The target is the archaeal translation initiation factor 2 subunit beta.

Target sequence: MANYEDLLNSAYEKVKQIDTSGERFEIPKIQGHFEGRKTILTNFFQVASHIRRDPEHFQKFILKELAASGQREGERLVLNIKVPSAKINPKIEQYVKEFVLCKECGKPDTELVKDERLTFINCLACGAKHSVRSKI

Starting nanobody, numbered sequentially along the chain: EVQLVESGGGLVQAGESLRLSCAASGSISGINNMGWYRQPPGKQREGVAAIYIDGRTIYAESVKGRFAISKANAKNTVYLQMNSLRPEDTAVYYCKVIRELQLYWGQGTQVTVSS

Structure prediction before any mutation:
């Protein structure tokens, strides 16, 4: 009994790992709340992981777009201004459009890579390579 | 620096399988993804597959359904299972790591698929 169920669960996990490509792509909404004059973003780094991007690059972009300073505290990003999630989510969508989606085919199956002074999006789905701005 | 050690290449017949492996060592903190590129004869290096720290994967369209990338969490090792190989999969396969937006490459391993 236990051996059969363990074997089934192991087989399902192997199948899920094979089937879990990065083909399904949705941008999670940022979640947060205010504490005093600050905004606490509770899932910022989960969003970075979901969009498959380096958290420092993503954070630098968002802070610059919000004209804000902030710092990582554990699993949270703390912004030194009050800003509602409704103003942050469009900036995340802008980041995804600029740094995540392939300029040729539109798919998110991409890598962001610096090479010398240039930064590129390399698309694994269609093979396109496009430069993007290096300076955030 | 990141050091990458690849193995598993070779000569096989069309329709057969190979498994590549790549172990990362050195400055491995901050690795965002690991994976594989390949360089077919006379062509530019192209992406094949990548796996992110959270286990999600991406694949080139030409290999979807035939290749599977996986990793051994405790060993910083990535594997590429290549099934139903075709002559057009012939290439030097390079392990790669992206750490803080920088690409690091392995030495390459030859995969040759004869008809």
């Amino acid at each position: 009994m236990a051996n059969y169920e363990d074997l089934l669960n192991s087989a399902y996990e192997k199948v899920k790992q094979i089937d879990t490509s990065g083909e399904r792509f949705e941008i999670p909404k940022i979640q947060g709340h205010f504490e005093g004059r600050k905004t606490i973003l509770t899932n910022f780094f989960q969003v970075a992981s979901h969009i498959r991007r380096d958290p420092e690059h993503f954070q630098k972009f968002i802070l610059k777009e919000l004209a804000a300073s902030g710092q990582r505290e554990g699993e949270r990003l703390v912004l030194n201004i009050k800003v509602p999630s409704a103003k942050i989510n469009p900036k995340i969508e802008q980041y995804v459009k600029e740094f995540v989606l392939c300029k040729e085919c539109g798919k998110p199956d991409t890598e962001l890579v610096k090479d010398e002074r240039l930064t590129f999006i390399n698309c694994l789905a269609c093979g396109a390579k496009h430069s993007v701005r290096s300076k955030i | 620096e990141v050091q990458l050690v690849e193995s598993g290449g070779g000569l096989v017949q069309a329709g057969e399988s190979l498994r590549l492996s790549c172990a990362a060592s050195g400055s491995i903190s901050g690795i965002n993804n690991m994976g594989w590129y390949r360089q077919p004869p006379g062509k530019q290096r192209e992406g094949v597959a990548a796996i992110y720290i959270d286990g999600r994967t991406i694949y080139a369209e030409s290999v979807k359904g035939r290749f599977a990338i996986s990793k051994a969490n405790a060993k910083n090792t990535v594997y590429l299972q290549m099934n139903s190989l075709r002559p057009e999969d012939t290439a030097v396969y390079y392990c790669k790591v992206i750490r803080e937006l920088q690409l690091y490459w392995g030495q390459g391993t030859q995969v040759t698929v004869s008809s």

Nothing here has been measured: all structures and all effects on binding are model predictions.

## Variant 1

What does N32->H/L103->R, in the binder's CDR1 and CDR3, do to the starting design?

Prediction: It ranks worse, so the start remains the working design. N32 only grazes the target's R52–D54 loop, whereas histidine hydrogen-bonds to target D54 and rests against P55. R103 trades leucine's nonpolar contact with target V113 for a salt bridge to E111. The new bonds look favorable and do not explain the decline.

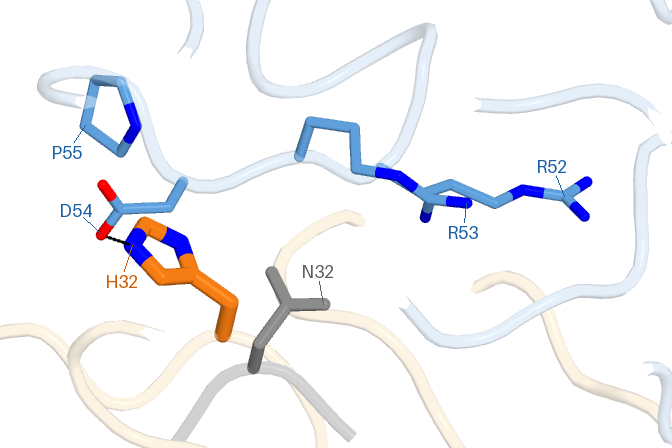
N32->H beside target R52, R53, D54 and P55, with the old side chain gray, the new one orange and target residues blue. In every panel, a dashed line is a polar contact in that particular model; the text follows the consensus of the predictions, so the two can differ.

## Variant 2

How does Y52->R/I58->E in CDR2 fare?

Prediction: Far worse, with no reliable pose. In the working design, both residues lie against target R52. Y52 also hydrogen-bonds to the T110 backbone, and I58 touches target D109 and L124. Placing arginine near arginine and glutamate near aspartate plausibly replaces packing with repulsion.

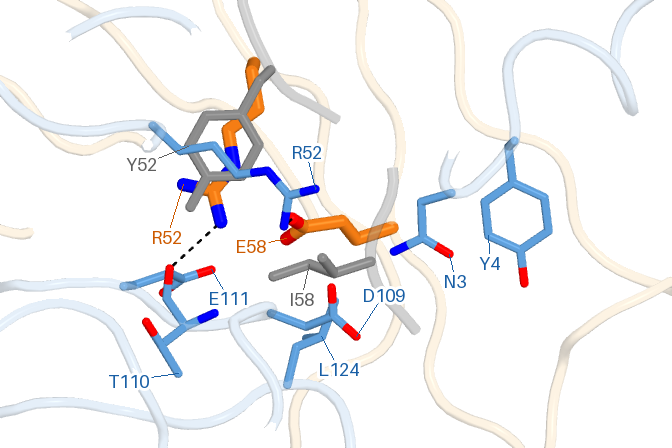
Y52->R/I58->E near target R52, D109, T110 and L124.

## Variant 3

What follows from R56->E/Y59->L, also in CDR2?

Prediction: The ranking hardly moves, and the working design stays. Binder R56 hydrogen-bonds to the backbone of target S49 and H50 but sits near the like-charged R52. Glutamate gives up those bonds for a salt bridge with that arginine, perhaps an even trade. L59 loses a faint touch on target L124, and binder E100 ends up near the target's negative E56.

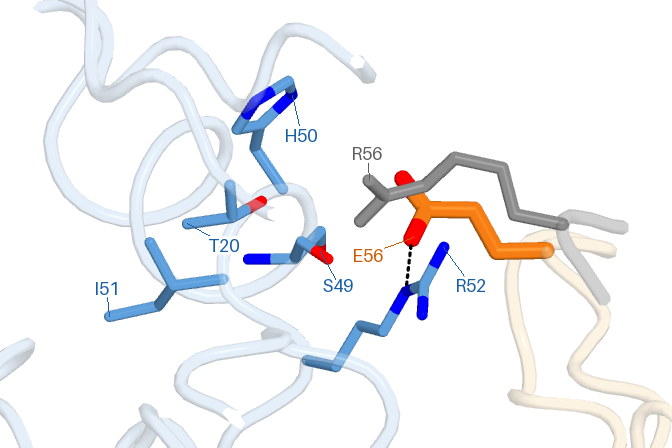
R56->E with target S49, H50 and R52.

## Variant 4

What about A50->D in CDR2 with L101->I in CDR3?

Prediction: This variant ranks far worse and has no dependable pose. A50 lies just within reach of target E111 and L124, probably an awkward place for a negative charge. L101 nestles against target H57, L112 and K114, and its backbone hydrogen-bonds to that of K114. Isoleucine branches closer to the backbone and may fit poorly. Either edit could be responsible.

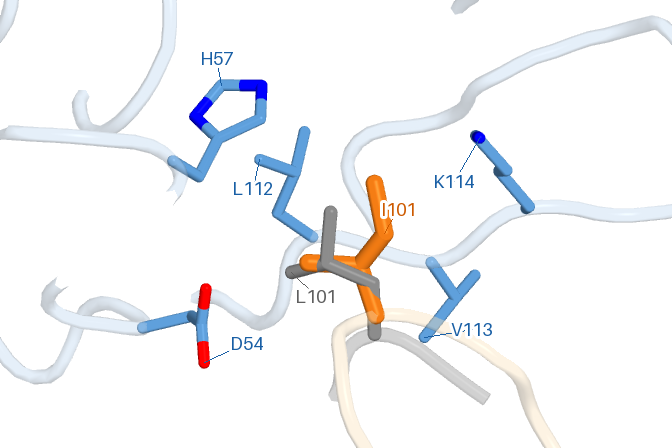
L101->I among target H57, L112 and K114.

## Variant 5

Where does N32->F/L101->P, in CDR1 and CDR3, leave the design?

Prediction: It ranks far worse, and the model cannot place the binder with confidence. Proline lacks an amide hydrogen and restricts the backbone, which could disrupt the pairing with target K114. Phenylalanine may also be too bulky beside the target's R52–D54 loop.

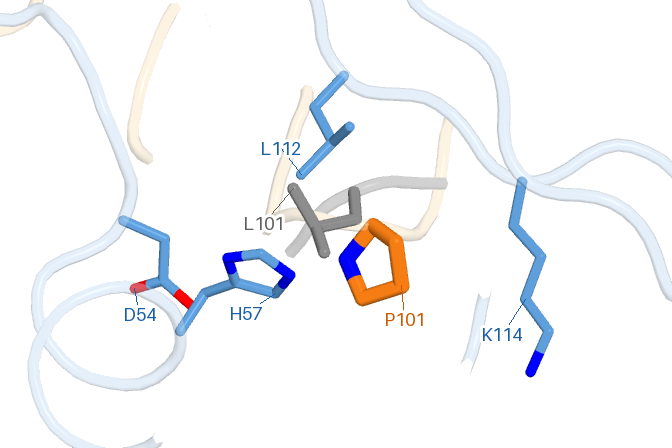
L101->P with target H57, L112 and K114.

## Variant 6

How does L101->F/L103->Y in CDR3 compare?

Prediction: Worse than the working design. F101 retains leucine's contacts, including the backbone bond, and extends to target D54 and V113. Y103 stays on V113 and adds hydrogen bonds to target E111 and N122. Binder K64 comes near the like-charged target K107, but the contacts offer no clear cause. A broader interface need not score well.

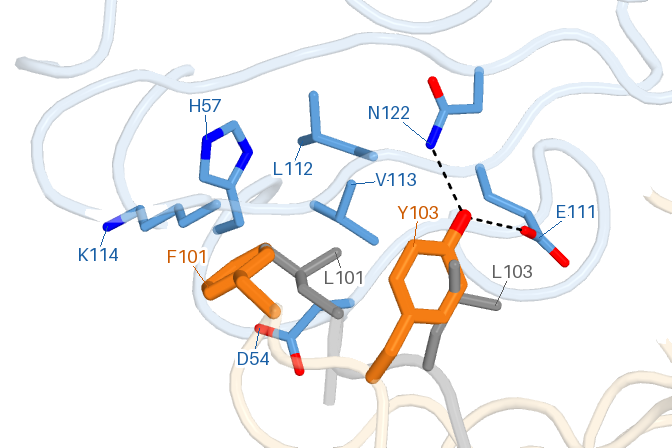
L101->F/L103->Y with target H57, E111, V113, K114 and N122.

## Variant 7

What happens with Y52->E/R56->Y in CDR2?

Prediction: The pair ranks worse. Binder E52 still touches target R52, but forms no salt bridge and loses the bond to T110. Y56 leans on target I18 and R52 in place of bonding to the S49 and H50 backbone. Opposite charges alone seem a poor substitute for a ring lying against arginine.

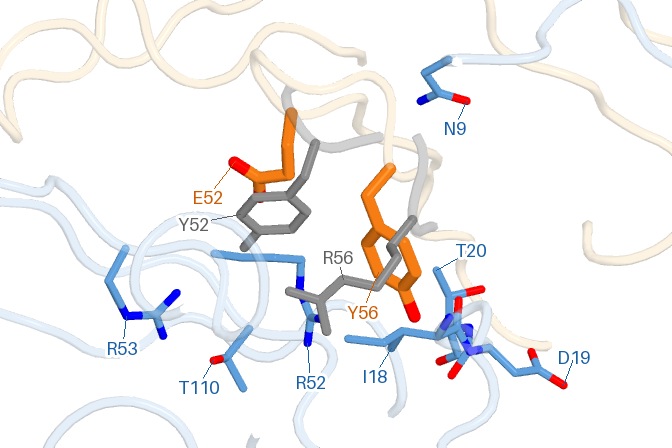
Y52->E/R56->Y near target I18, R52 and T110.

## Variant 8

What is the effect of N32->L/L103->M, in CDR1 and CDR3?

Prediction: It ranks better and becomes the working design. Where asparagine only skims the loop, L32 settles against target R53, whose long side chain offers nonpolar surface despite its charged tip. M103 preserves the contact with target V113. The new packing is a plausible source of the gain, though methionine may share the credit.

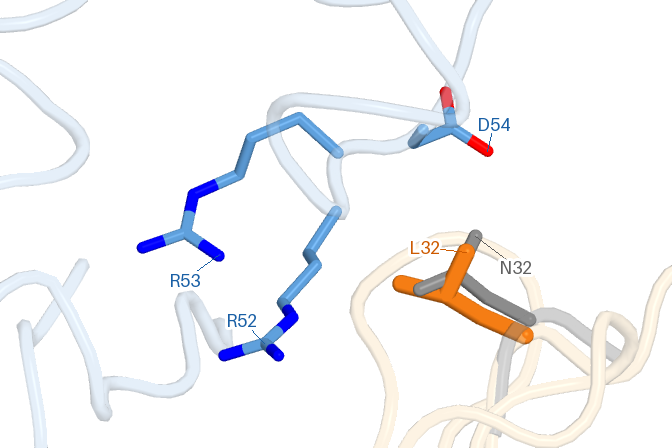
N32->L beside target R52, R53 and D54.

## Variant 9

How does the design respond to Y52->T/D54->R in CDR2?

Prediction: It ranks far worse, and the pose shifts. Binder R54 only brushes target S49, as the aspartate does in the working design. T52 still reaches target R52 but loses the T110 bond. Contacts gained by binder R56 with target H50, and by I58 with target R52, do not compensate. Threonine may be too small to stand in for the ring.

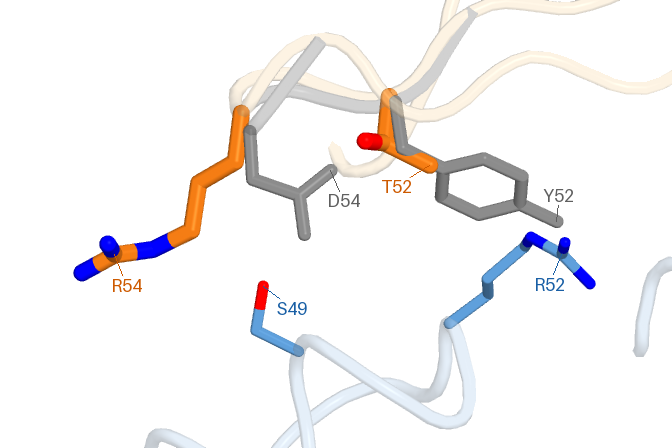
Y52->T/D54->R near target S49 and R52, with the old binder laid onto the new pose.

## Variant 10

What comes of E100->R/Q102->I in CDR3?

Prediction: The variant ranks better, and both edits are carried forward. Before and after, position 100 has only glancing contact with target D54, as does 102 with target K114, so contacts do not explain the gain. Removing a negative charge near the target's acidic D54 and E56 may help.

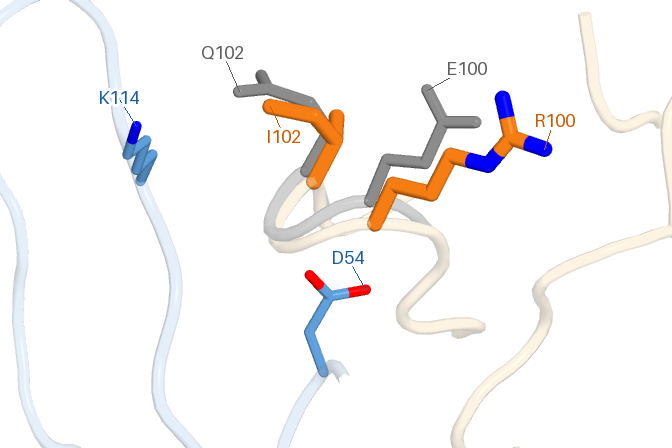
E100->R/Q102->I near target D54 and K114.

## Variant 11

Where does D54->M/R56->K in CDR2 land?

Prediction: About level with the working design, which is kept. M54 makes fuller contact with target S49. K56 swaps the backbone bonds to S49 and H50 for a salt bridge with target E23, while remaining near the positive R52. Binder E61 loses its salt bridge to target K107. Gains and losses may cancel.

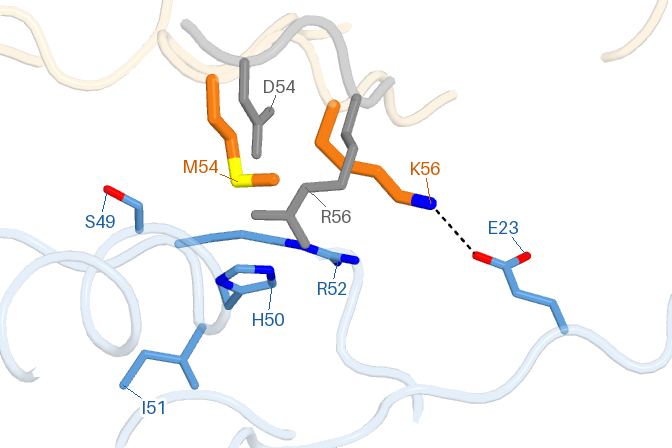
D54->M/R56->K with target E23, S49, H50 and R52.

## Variant 12

What does R56->Q/L101->E, in CDR2 and CDR3, bring?

Prediction: A better ranking and a new working design. Q56 keeps the backbone bonds to target S49 and H50 and, being neutral, hydrogen-bonds to target R52 without repelling it. E101 holds the backbone pairing with target K114 and adds a salt bridge to it, though it lies near the negative target D54. Binder D54 regains a bond to S49, while Y52 loses its bond to T110, which thus appears dispensable.

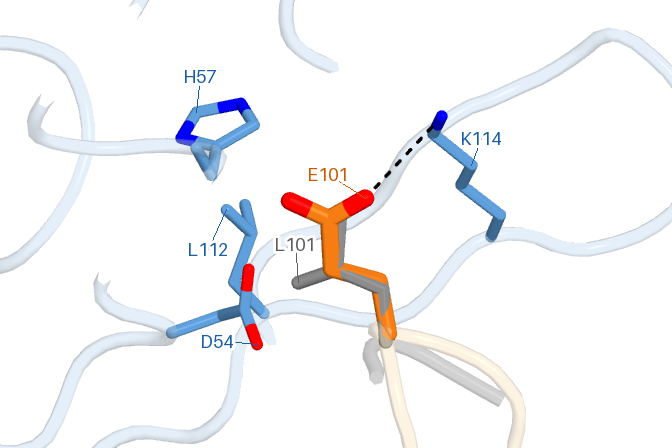
L101->E among target D54, H57, L112 and K114.

## Variant 13

How does R99->K/R100->H in CDR3 turn out?

Prediction: It ranks better, so both edits join the working design. Neither residue at 99 makes lasting contact with the target. H100 hydrogen-bonds to target D54, which arginine only grazes, and binder E101 now rests on target L112. The shorter histidine may be better placed to reach the aspartate, although its effect is not isolated.

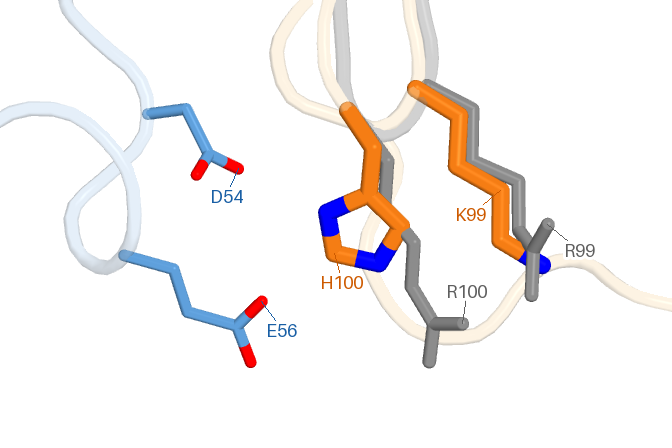
R99->K/R100->H with target D54 and E56.

## Variant 14

What results from L32->Y/Y52->K, in CDR1 and CDR2?

Prediction: The design ranks far worse and adopts a different pose. Both positions leave target R52: Y32 goes to target K107, hydrogen-bonding to it, and K52 to target C126. Bulk at 32 or positive charge at 52 could dislodge the binder from the loop. Every variant that replaces Y52 ranks worse, though always alongside another edit.

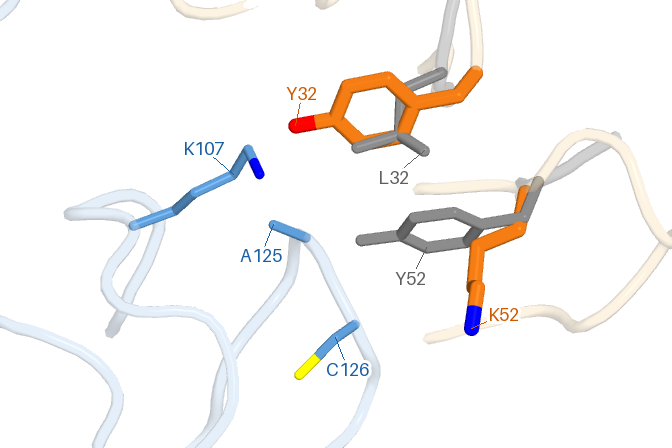
L32->Y/Y52->K near target K107, A125 and C126, with the old binder laid onto the new pose.

## Variant 15

What does E101->L/M103->R in CDR3 change?

Prediction: The ranking is essentially the same, and the working design stands. L101 keeps the contacts with target H57, L112 and K114, backbone bond included, and removes the like charge near target D54. R103 lies on target V113, as methionine does. Binder H100 loses its bond to D54, and E61 gains contact with target A125. This hints that glutamate at 101 is optional and that Q56 matters in variant 12.

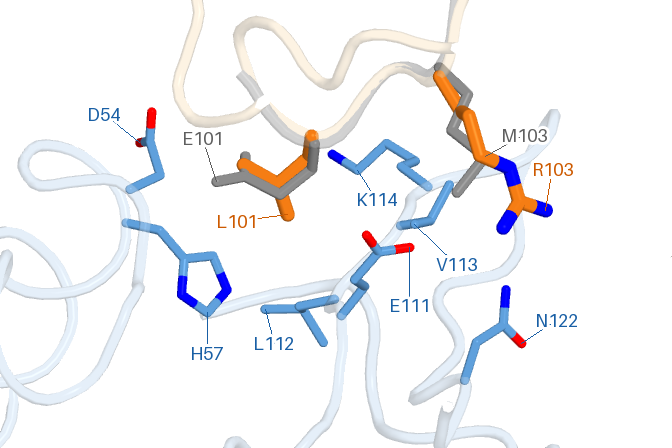
E101->L/M103->R with target D54, H57, L112, V113 and K114.

## What the target wants

The best design is variant 13, which ranks far better than the start and has a confidently predicted interface. It carries N32->L/R56->Q/R99->K/E100->H/L101->E/Q102->I/L103->M.

Final sequence: EVQLVESGGGLVQAGESLRLSCAASGSISGILNMGWYRQPPGKQREGVAAIYIDGQTIYAESVKGRFAISKANAKNTVYLQMNSLRPEDTAVYYCKVIKHEIMYWGQGTQVTVSS

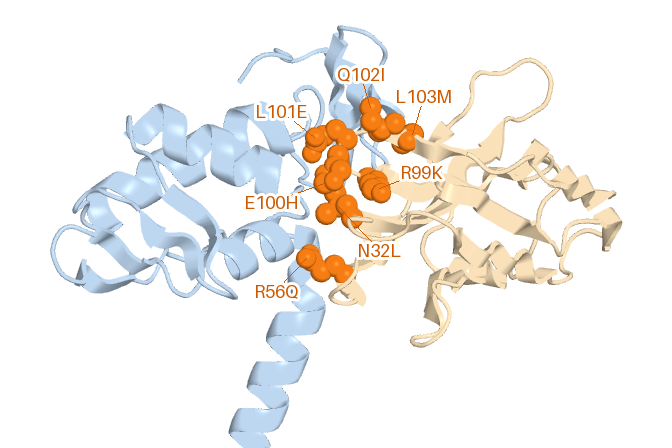
The final complex, target pale blue and binder pale orange, with side chains that differ from the start as orange spheres.

Because the edits come in pairs, preferences at single positions are inferences. Around target R52 and R53, the predictions favor uncharged binder side chains: leucine at 32, tyrosine at 52, isoleucine at 58, and glutamine at 56, which also bonds to the S49 and H50 backbone.

Along the target's T110–K114 strand, they favor leucine or glutamate at binder position 101, with its backbone paired to K114. Isoleucine at 102 lies against that lysine, and methionine at 103 covers V113, where arginine can be tolerated. Histidine at 100 supplies a hydrogen bond to target D54. Binder N33, Y37, K96 and I98 surround target E111, and E61 pairs with target K107, though none of these is tested by an edit.

The predictions argue against replacing binder Y52, and against rings at 32. They also suggest caution with negative charge at 50 or 58, and with proline, isoleucine or phenylalanine at 101.